# A minibinder against ribosome-binding factor A

A lone tyrosine, set on a strand among aspartates, marks this site on ribosome-binding factor A from Betaproteobacteria. All structures and binding effects described here were inferred by computation rather than observed.

Target sequence: MANFPRSRRIADQIQRDLSDILRRDFRDPRLGMVTITDVDVSRDFSHATIYISSLQGNEVLAASVTALSEGAGYLRSLLGKRLSLRVLPQLHFVADTTLDRAISLSSLIDQAIADDSKHPKD

Starting binder, 89 residues: SRKEMKKYLERAYNLSEELLERVKSEIIKEALEVIMRLFRMFFGGAGVTFEQAKKFYDKFKKGLLKMGEEKELMEKFFNELSKFLKEAQ

Folding the sequences together gives this model.
């Protein structure tokens, strides 16, 4: 219990500070309008996975993740200065896949319904 | 208001947890998790539009109710999401 609240607090802080850094201090022409949807910090606090989404679509999202990943060391440095933390996790930027999962599940639901329509309720 | 939206989202979350304990279909379990994630992302301004949330609401409601597991509880769940969408409009 103590580990989860502590890692959640660090993740929330990273989410807030990285969001601000991306708005103010990170300039890369490949970076579109992105939102950090979640941060997951490993149990030993050595790695943070930063989930990214974009309203501008999957092409912009992919380019943005590439830009953020290439800038991860720089972004980690900026984050460290803002937080004044002694140890910072390595940053790993990934695309949030929730919309893609929703599309896939829509198909699976359709398939399940098609199977059920062979068995009218009695 | 955002207070009302948060209220409906929390009620939907609680119903989804109850559903996850009782439904058997893995498709239904994943759908419940995904739609709750979509609505939280929309509420948080995190890359989901109202139109996307509404689209998947309509699709998942129709499909999951037709699959028939825990129908009464499932209807309550989608009713709370409906109230959330109405408030968001």
């Amino acid at each position: 219990m103590a580990n989860f609240p502590r890692s959640r607090r660090i993740a929330d802080q990273i989410q807030r500070d990285l969001s601000d850094i991306l708005r103010r201090d990170f300039r890369d022409p490949r970076l579109g309008m992105v939102t950090i949807t979640d941060v997951d910090v490993s149990r030993d606090f050595s790695h943070a996975t930063i989930y990214i989404s974009s309203l501008q679509g999957n092409e912009v999202l992919a380019a943005s993740v590439t830009a953020l990943s290439e800038g991860a060391g720089y972004l980690r440095s900026l984050l460290g200065k803002r937080l004044s933390l002694r140890v910072l996790p390595q940053l790993h930027f990934v695309a949030d896949t929730t919309l893609d999962r929703a599309i896939s599940l829509s198909s699976l639901i359709d398939q399940a319904i098609a199977d059920d329509s062979k068995h009218p309720k009695d | 208001s955002r207070k009302e939206m948060k209220k409906y989202l929390e009620r939907a979350y609680n119903l989804s947890e109850e559903l996850l304990e009782r439904v058997k279909s893995e498709i239904i379990k994943e759908a419940l998790e995904v739609i709750m994630r979509l609505f939280r992302m929309f509420f948080g301004g995190a890359g989901v539009t109202f139109e996307q949330a509404k689209k998947f609401y309509d699709k998942f409601k129709k499909g999951l109710l037709k699959m028939g597991e825990e129908k009464e509880l499932m209807e309550k769940f989608f009713n709370e999401l409906s109230k959330f969408l109405k408030e968001a409009q």

The binder's second and third helices lay against the target helix running from Thr98 to Ile113. Each candidate was made from the best design so far, called the parent, and compared with it. All replacements were in the binder.

## 1. L19I and A46M

Leu19 in helix 1 had no lasting target contact, while Ala46 in a loop touched target Thr37. Predicted binding was unchanged, and the parent stayed. Met46 also reached target Gln15 and Thr35, apparently to little effect, and Ile19 remained out of contact.

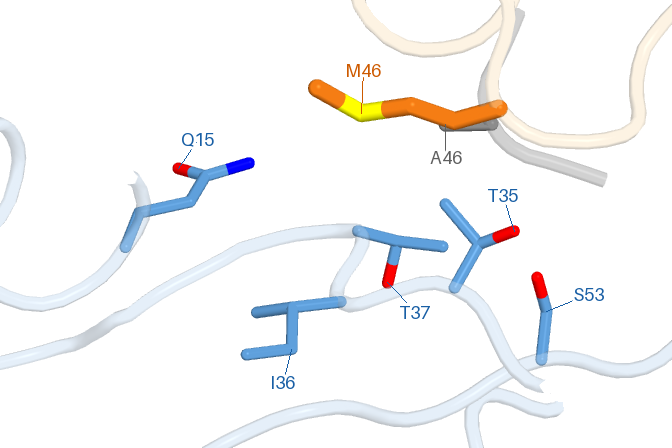
A46M near target Gln15, Thr35 and Thr37, with the old side chain gray, the new one orange and target residues blue. Here and below, any dashes link polar atoms that lie close in one sampled model; only those that persist from model to model count as bonds in the text.

## 2. A31Q and R37G

In helix 2, Ala31 grazed target Leu105 and Ile109, and Arg37 lay against target Asp38 and Thr98. The pair was predicted to be deleterious and was dropped. Gln31 met Leu105, but Gly37 only brushed Thr98. Losing a positive charge beside an aspartate, or loosening the helix with glycine, could explain this, though neither replacement was isolated.

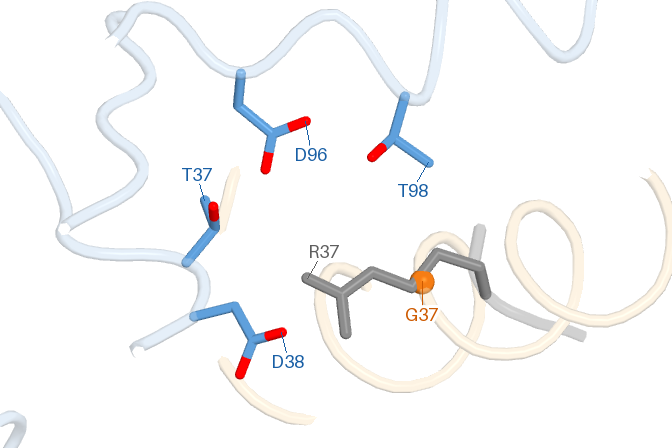
R37G near target Asp38 and Thr98.

## 3. N14E and M41K

Asn14 in helix 1 made no consistent contact, and Met41 in helix 2 rested on target Thr37, Asp96 and Thr98. Predicted binding was improved, and this candidate became the parent. Lys41 kept the Thr37 contact and formed a salt bridge with Asp96, while Glu14 skimmed target Asn3. The charge pair offered a plausible explanation, but the credit could not be divided.

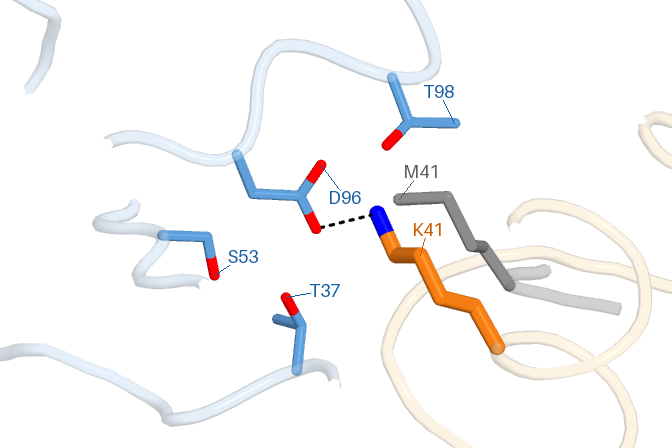
M41K near target Thr37, Asp96 and Thr98.

## 4. R37H and Q52L

The parent's Arg37 formed a salt bridge with target Asp38, hydrogen-bonded to Tyr51 and touched Thr98. Gln52 in helix 3 touched target Leu99. Predicted binding was reduced, so neither replacement was kept. His37 hydrogen-bonded to Asp38 and touched Tyr51, but the salt bridge was gone. Leu52 still met Leu99, although binder Leu38 no longer did. Like candidate 2, this suggested that position 37 suited a long, positive side chain.

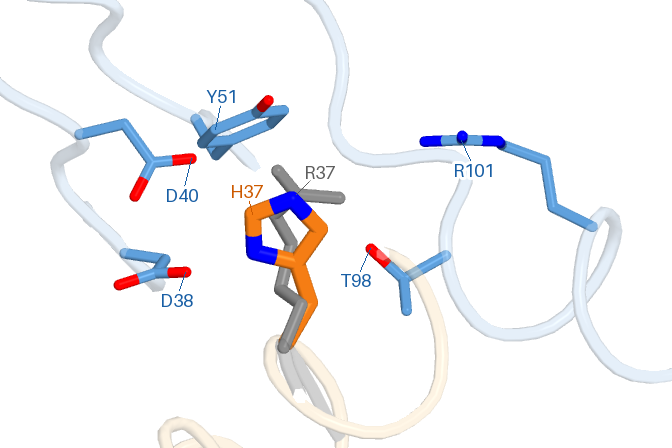
R37H near target Asp38, Asp40 and Tyr51.

## 5. V34R and A46K

Val34 in helix 2 nestled against target Arg101, Ala102 and Leu105, and Ala46 touched target Thr37. The candidate was predicted to be severely damaging and was discarded. Arg34 brought its positive charge close to Arg101, while Lys46 still touched Thr37. Binder Leu38 also lost target Leu99. Repulsion and crowding at position 34 seemed likely, although this pair alone could not establish that.

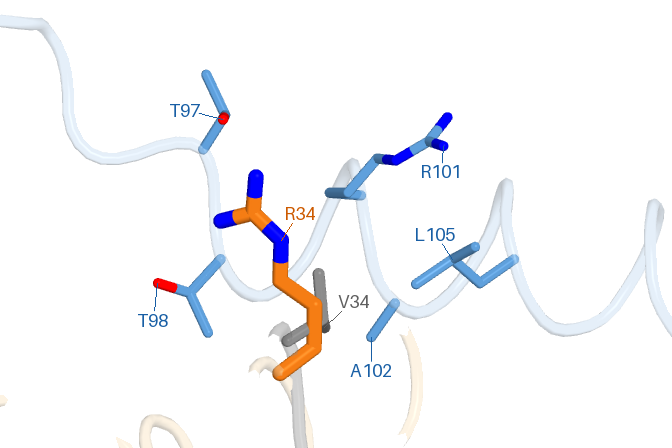
V34R near target Arg101, Ala102 and Leu105.

## 6. F56Y and K62E

In helix 3, Phe56 lay on target Ala102 and Ile103, and Lys62 had no regular target partner. The replacements were predicted to be advantageous, and both were carried forward. Tyr56 kept the same neighbours, and Glu62 stayed out of contact. A salt bridge appeared elsewhere, between binder Glu21 and target Arg43, but the local contacts did not explain the gain.

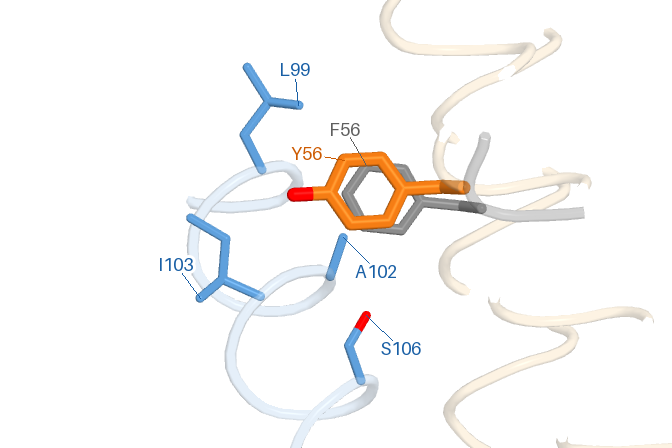
F56Y near target Ala102 and Ile103.

## 7. F60V

Phe60 in helix 3 covered target Ala102, Leu105 and Ile109. Valine was predicted to be deleterious, and the parent was retained. Val60 only grazed Ile109, and binder Met67 lost its contact with that residue, although binder Ile27 gained one. Valine was probably too small to fill this hydrophobic patch.

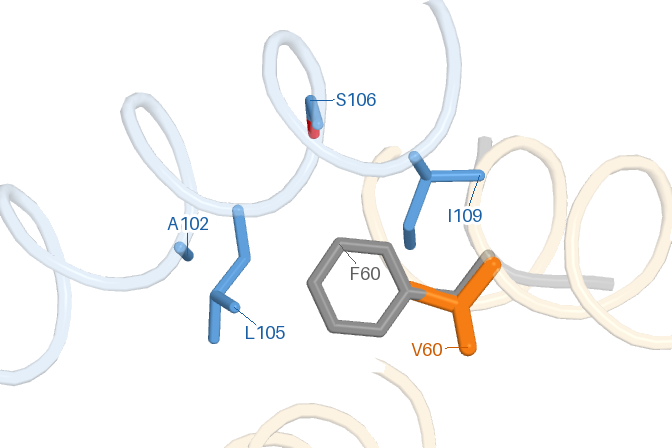
F60V near target Ala102, Leu105 and Ile109.

## 8. E10W and R40Q

Glu10 in helix 1 touched target Phe4. Arg40 in helix 2 formed a salt bridge with target Asp38 while lying against the like-charged target Arg8. Predicted binding was sharply reduced, and the pair was dropped. Trp10 spread over target Asn3, Phe4 and Pro5, but Gln40 scarcely reached Arg8 or Asp38. Binder Glu21 also lost its bridge to target Arg43. The lost charge pairs may have outweighed any relief from repulsion, though the tryptophan could also have hurt.

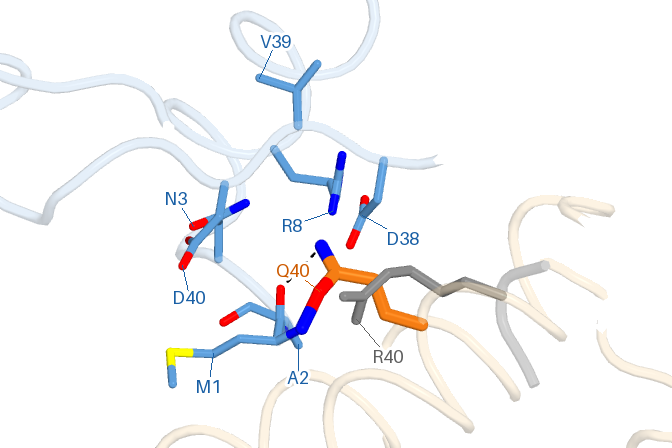
R40Q near target Arg8, Asp38 and Asp40.

## 9. E30V

Glu30 in helix 2 formed a salt bridge with target Arg101 and leaned on Leu105. This single replacement was predicted to be highly damaging and was not kept. Val30 preserved the Leu105 contact but could not pair with Arg101. New packing elsewhere failed to compensate, which pointed to the salt bridge as a major contributor.

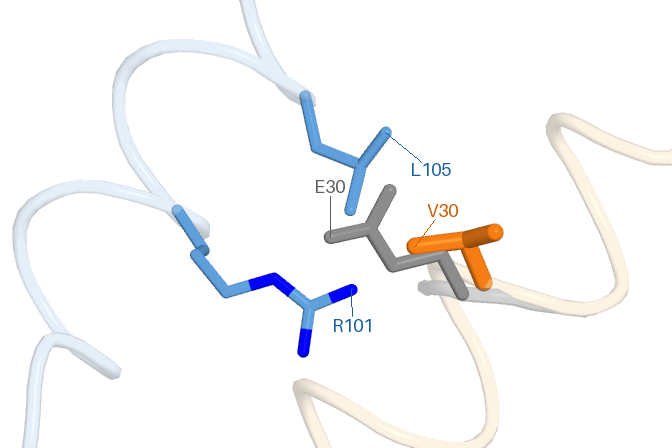
E30V near target Arg101 and Leu105.

## 10. E21M and E30M

Glu21 in helix 1 and Glu30 formed salt bridges with target Arg43 and Arg101, respectively. Predicted binding was reduced, and the parent stood. Met21 made no lasting contact, and Met30 kept only target Leu105. Binder Arg37 now lay close to Arg101, suggesting that Glu30 had also offset the positive charges gathered there.

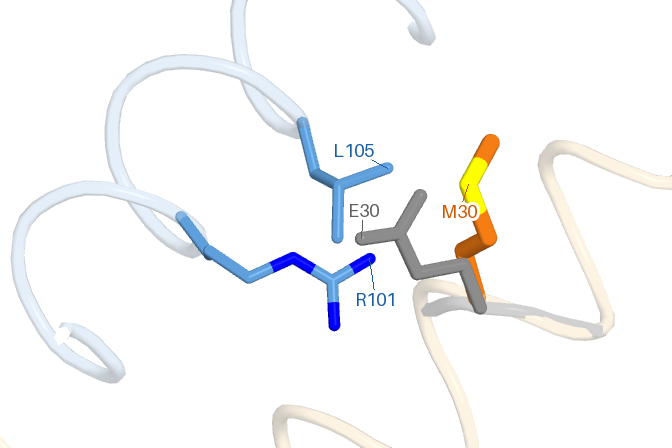
E30M near target Arg101 and Leu105.

## 11. E30M and F60K

Glu30 paired with target Arg101, and Phe60 sat against target Ala102, Leu105 and Ile109. The combination was predicted to be strongly deleterious and was discarded. The binder could not be placed reliably, so its new contacts were unknown. Removing a salt bridge while putting a charge into a hydrophobic patch was a plausible cause.

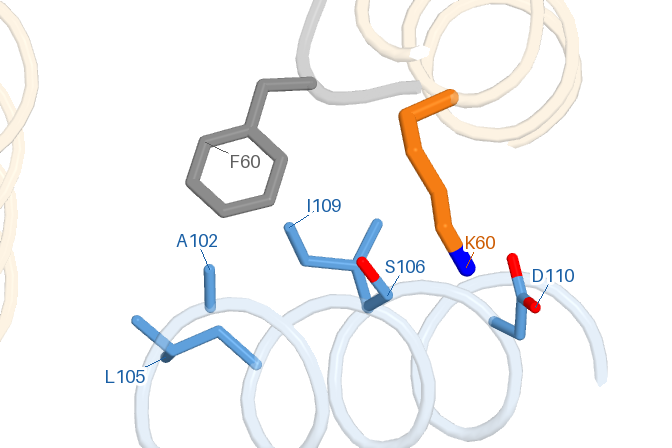
F60K near target Ala102, Leu105 and Ile109, with the candidate overlaid on the parent's pose.

## 12. A31M

Ala31 made only glancing contact with target Leu105 and Ile109. Methionine was predicted to be neutral and was not adopted. Met31 engaged both residues more fully, but binder Phe60 lost target Ala102 and binder Leu64 lost Ile109. The added bulk seemed to redistribute packing without improving it.

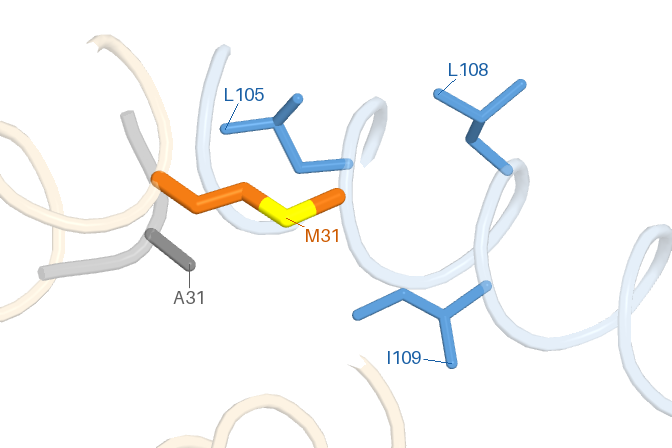
A31M near target Leu105, Leu108 and Ile109.

## 13. E17Y and E21D

Glu17 and Glu21 in helix 1 both formed salt bridges with target Arg43. The replacements were predicted to be tolerated, with no gain, and the parent remained. Asp21 maintained its bridge, while Tyr17 lay against the arginine. A shorter acid may have sufficed when accompanied by aromatic packing.

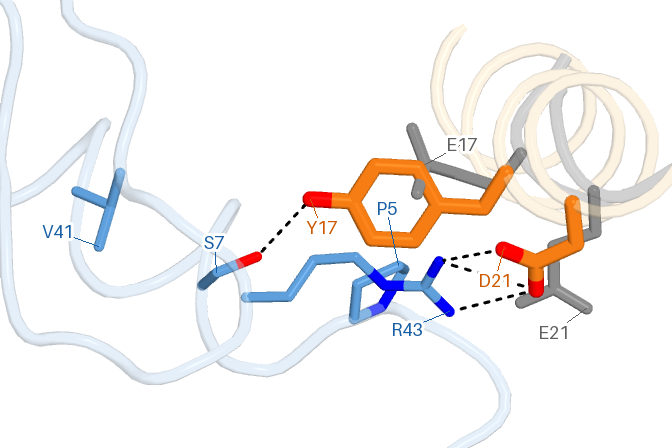
E17Y and E21D near target Arg43.

## 14. E14S and F60S

Glu14 brushed target Asn3, Phe4 and Pro5, while Phe60 covered target Ala102, Leu105 and Ile109. Predicted binding was reduced, and the candidate was set aside. Neither serine held a target contact. The outcome resembled that of F60V, consistent with a need for hydrophobic bulk at position 60.

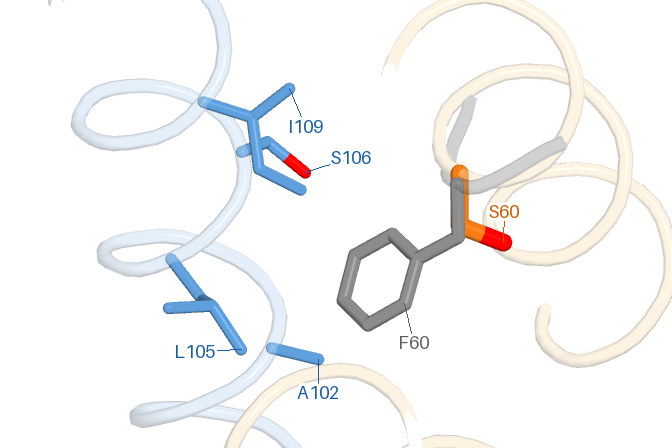
F60S near target Ala102, Leu105 and Ile109.

## 15. A46K

The loop residue Ala46 touched target Thr37. Lysine was predicted to be beneficial, and this candidate became the parent. Lys46 met the same threonine and formed no salt bridge, so the contacts left the gain unexplained. The result suggested that V34R had driven the loss in candidate 5, although the parents differed.

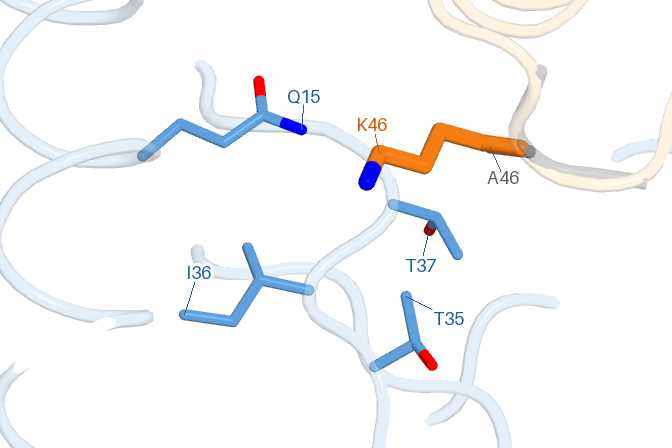
A46K near target Gln15, Thr35 and Thr37.

## 16. E14S and Y56F

Glu14 lightly touched target Asn3, Phe4 and Pro5, and Tyr56 rested on target Ala102. Predicted binding was unchanged, so the parent was kept. Ser14 made the same faint contacts, and Phe56 met target Ala102 and Ile103. Unless the effects cancelled, neither the Glu14 charge nor the Tyr56 hydroxyl mattered much. That hinted at M41K and K62E as sources of the earlier gains, without isolating either.

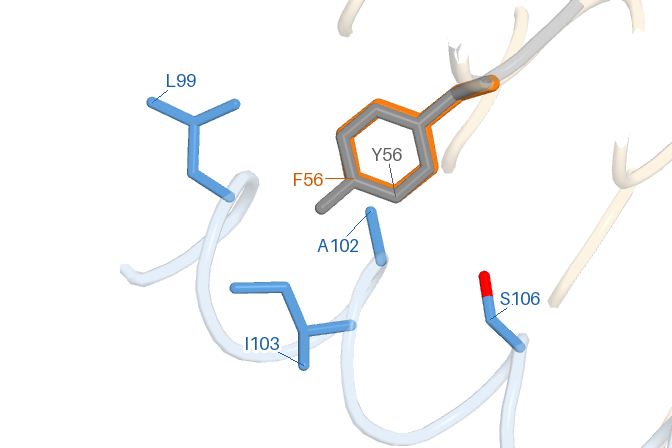
Y56F near target Ala102 and Ile103.

## The final design and what the target favored

Candidate 15 was the best overall, carrying N14E, M41K, A46K, F56Y and K62E. Its predicted binding was greatly improved over the start, and its interface was modelled with confidence.

Final sequence: SRKEMKKYLERAYELSEELLERVKSEIIKEALEVIMRLFRKFFGGKGVTFEQAKKYYDKFKEGLLKMGEEKELMEKFFNELSKFLKEAQ

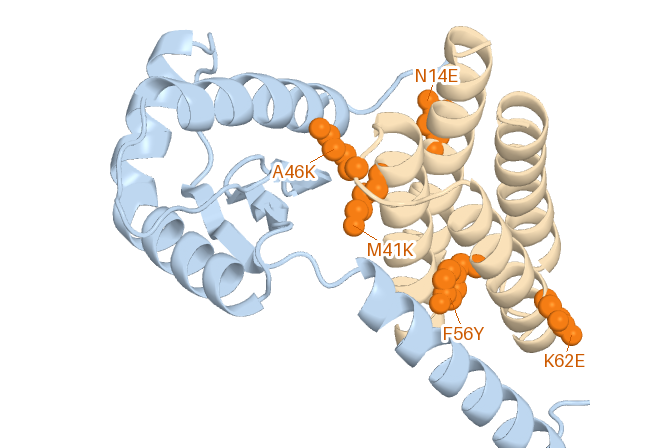
The final complex, with the target pale blue, the binder pale orange and side chains that differ from the start as orange spheres.

The predictions favored a hydrophobic centre bordered by complementary charges. At the centre, binder position 60 did best with a large nonpolar side chain, phenylalanine, over target Ala102, Leu105 and Ile109. Nearby, position 34 suited a compact, uncharged valine, and position 56 accepted phenylalanine or tyrosine.

At the border, the clearest preference was for an acid at binder position 30, facing target Arg101. Paired replacements supported arginines at binder positions 37 and 40 against target Asp38 and Asp40, with Arg37 also hydrogen-bonding to target Tyr51. They likewise supported binder Lys41 opposite target Asp96 and an acid at position 21 near target Arg43. Lysine was favored at loop position 46, for reasons that remained unclear.

The predictions argued against trading these salt bridges for neutral side chains, making position 60 small or charged, or placing a positive charge at position 34 beside target Arg101. Simply adding contact with methionine at position 31 or 46 brought no predicted gain.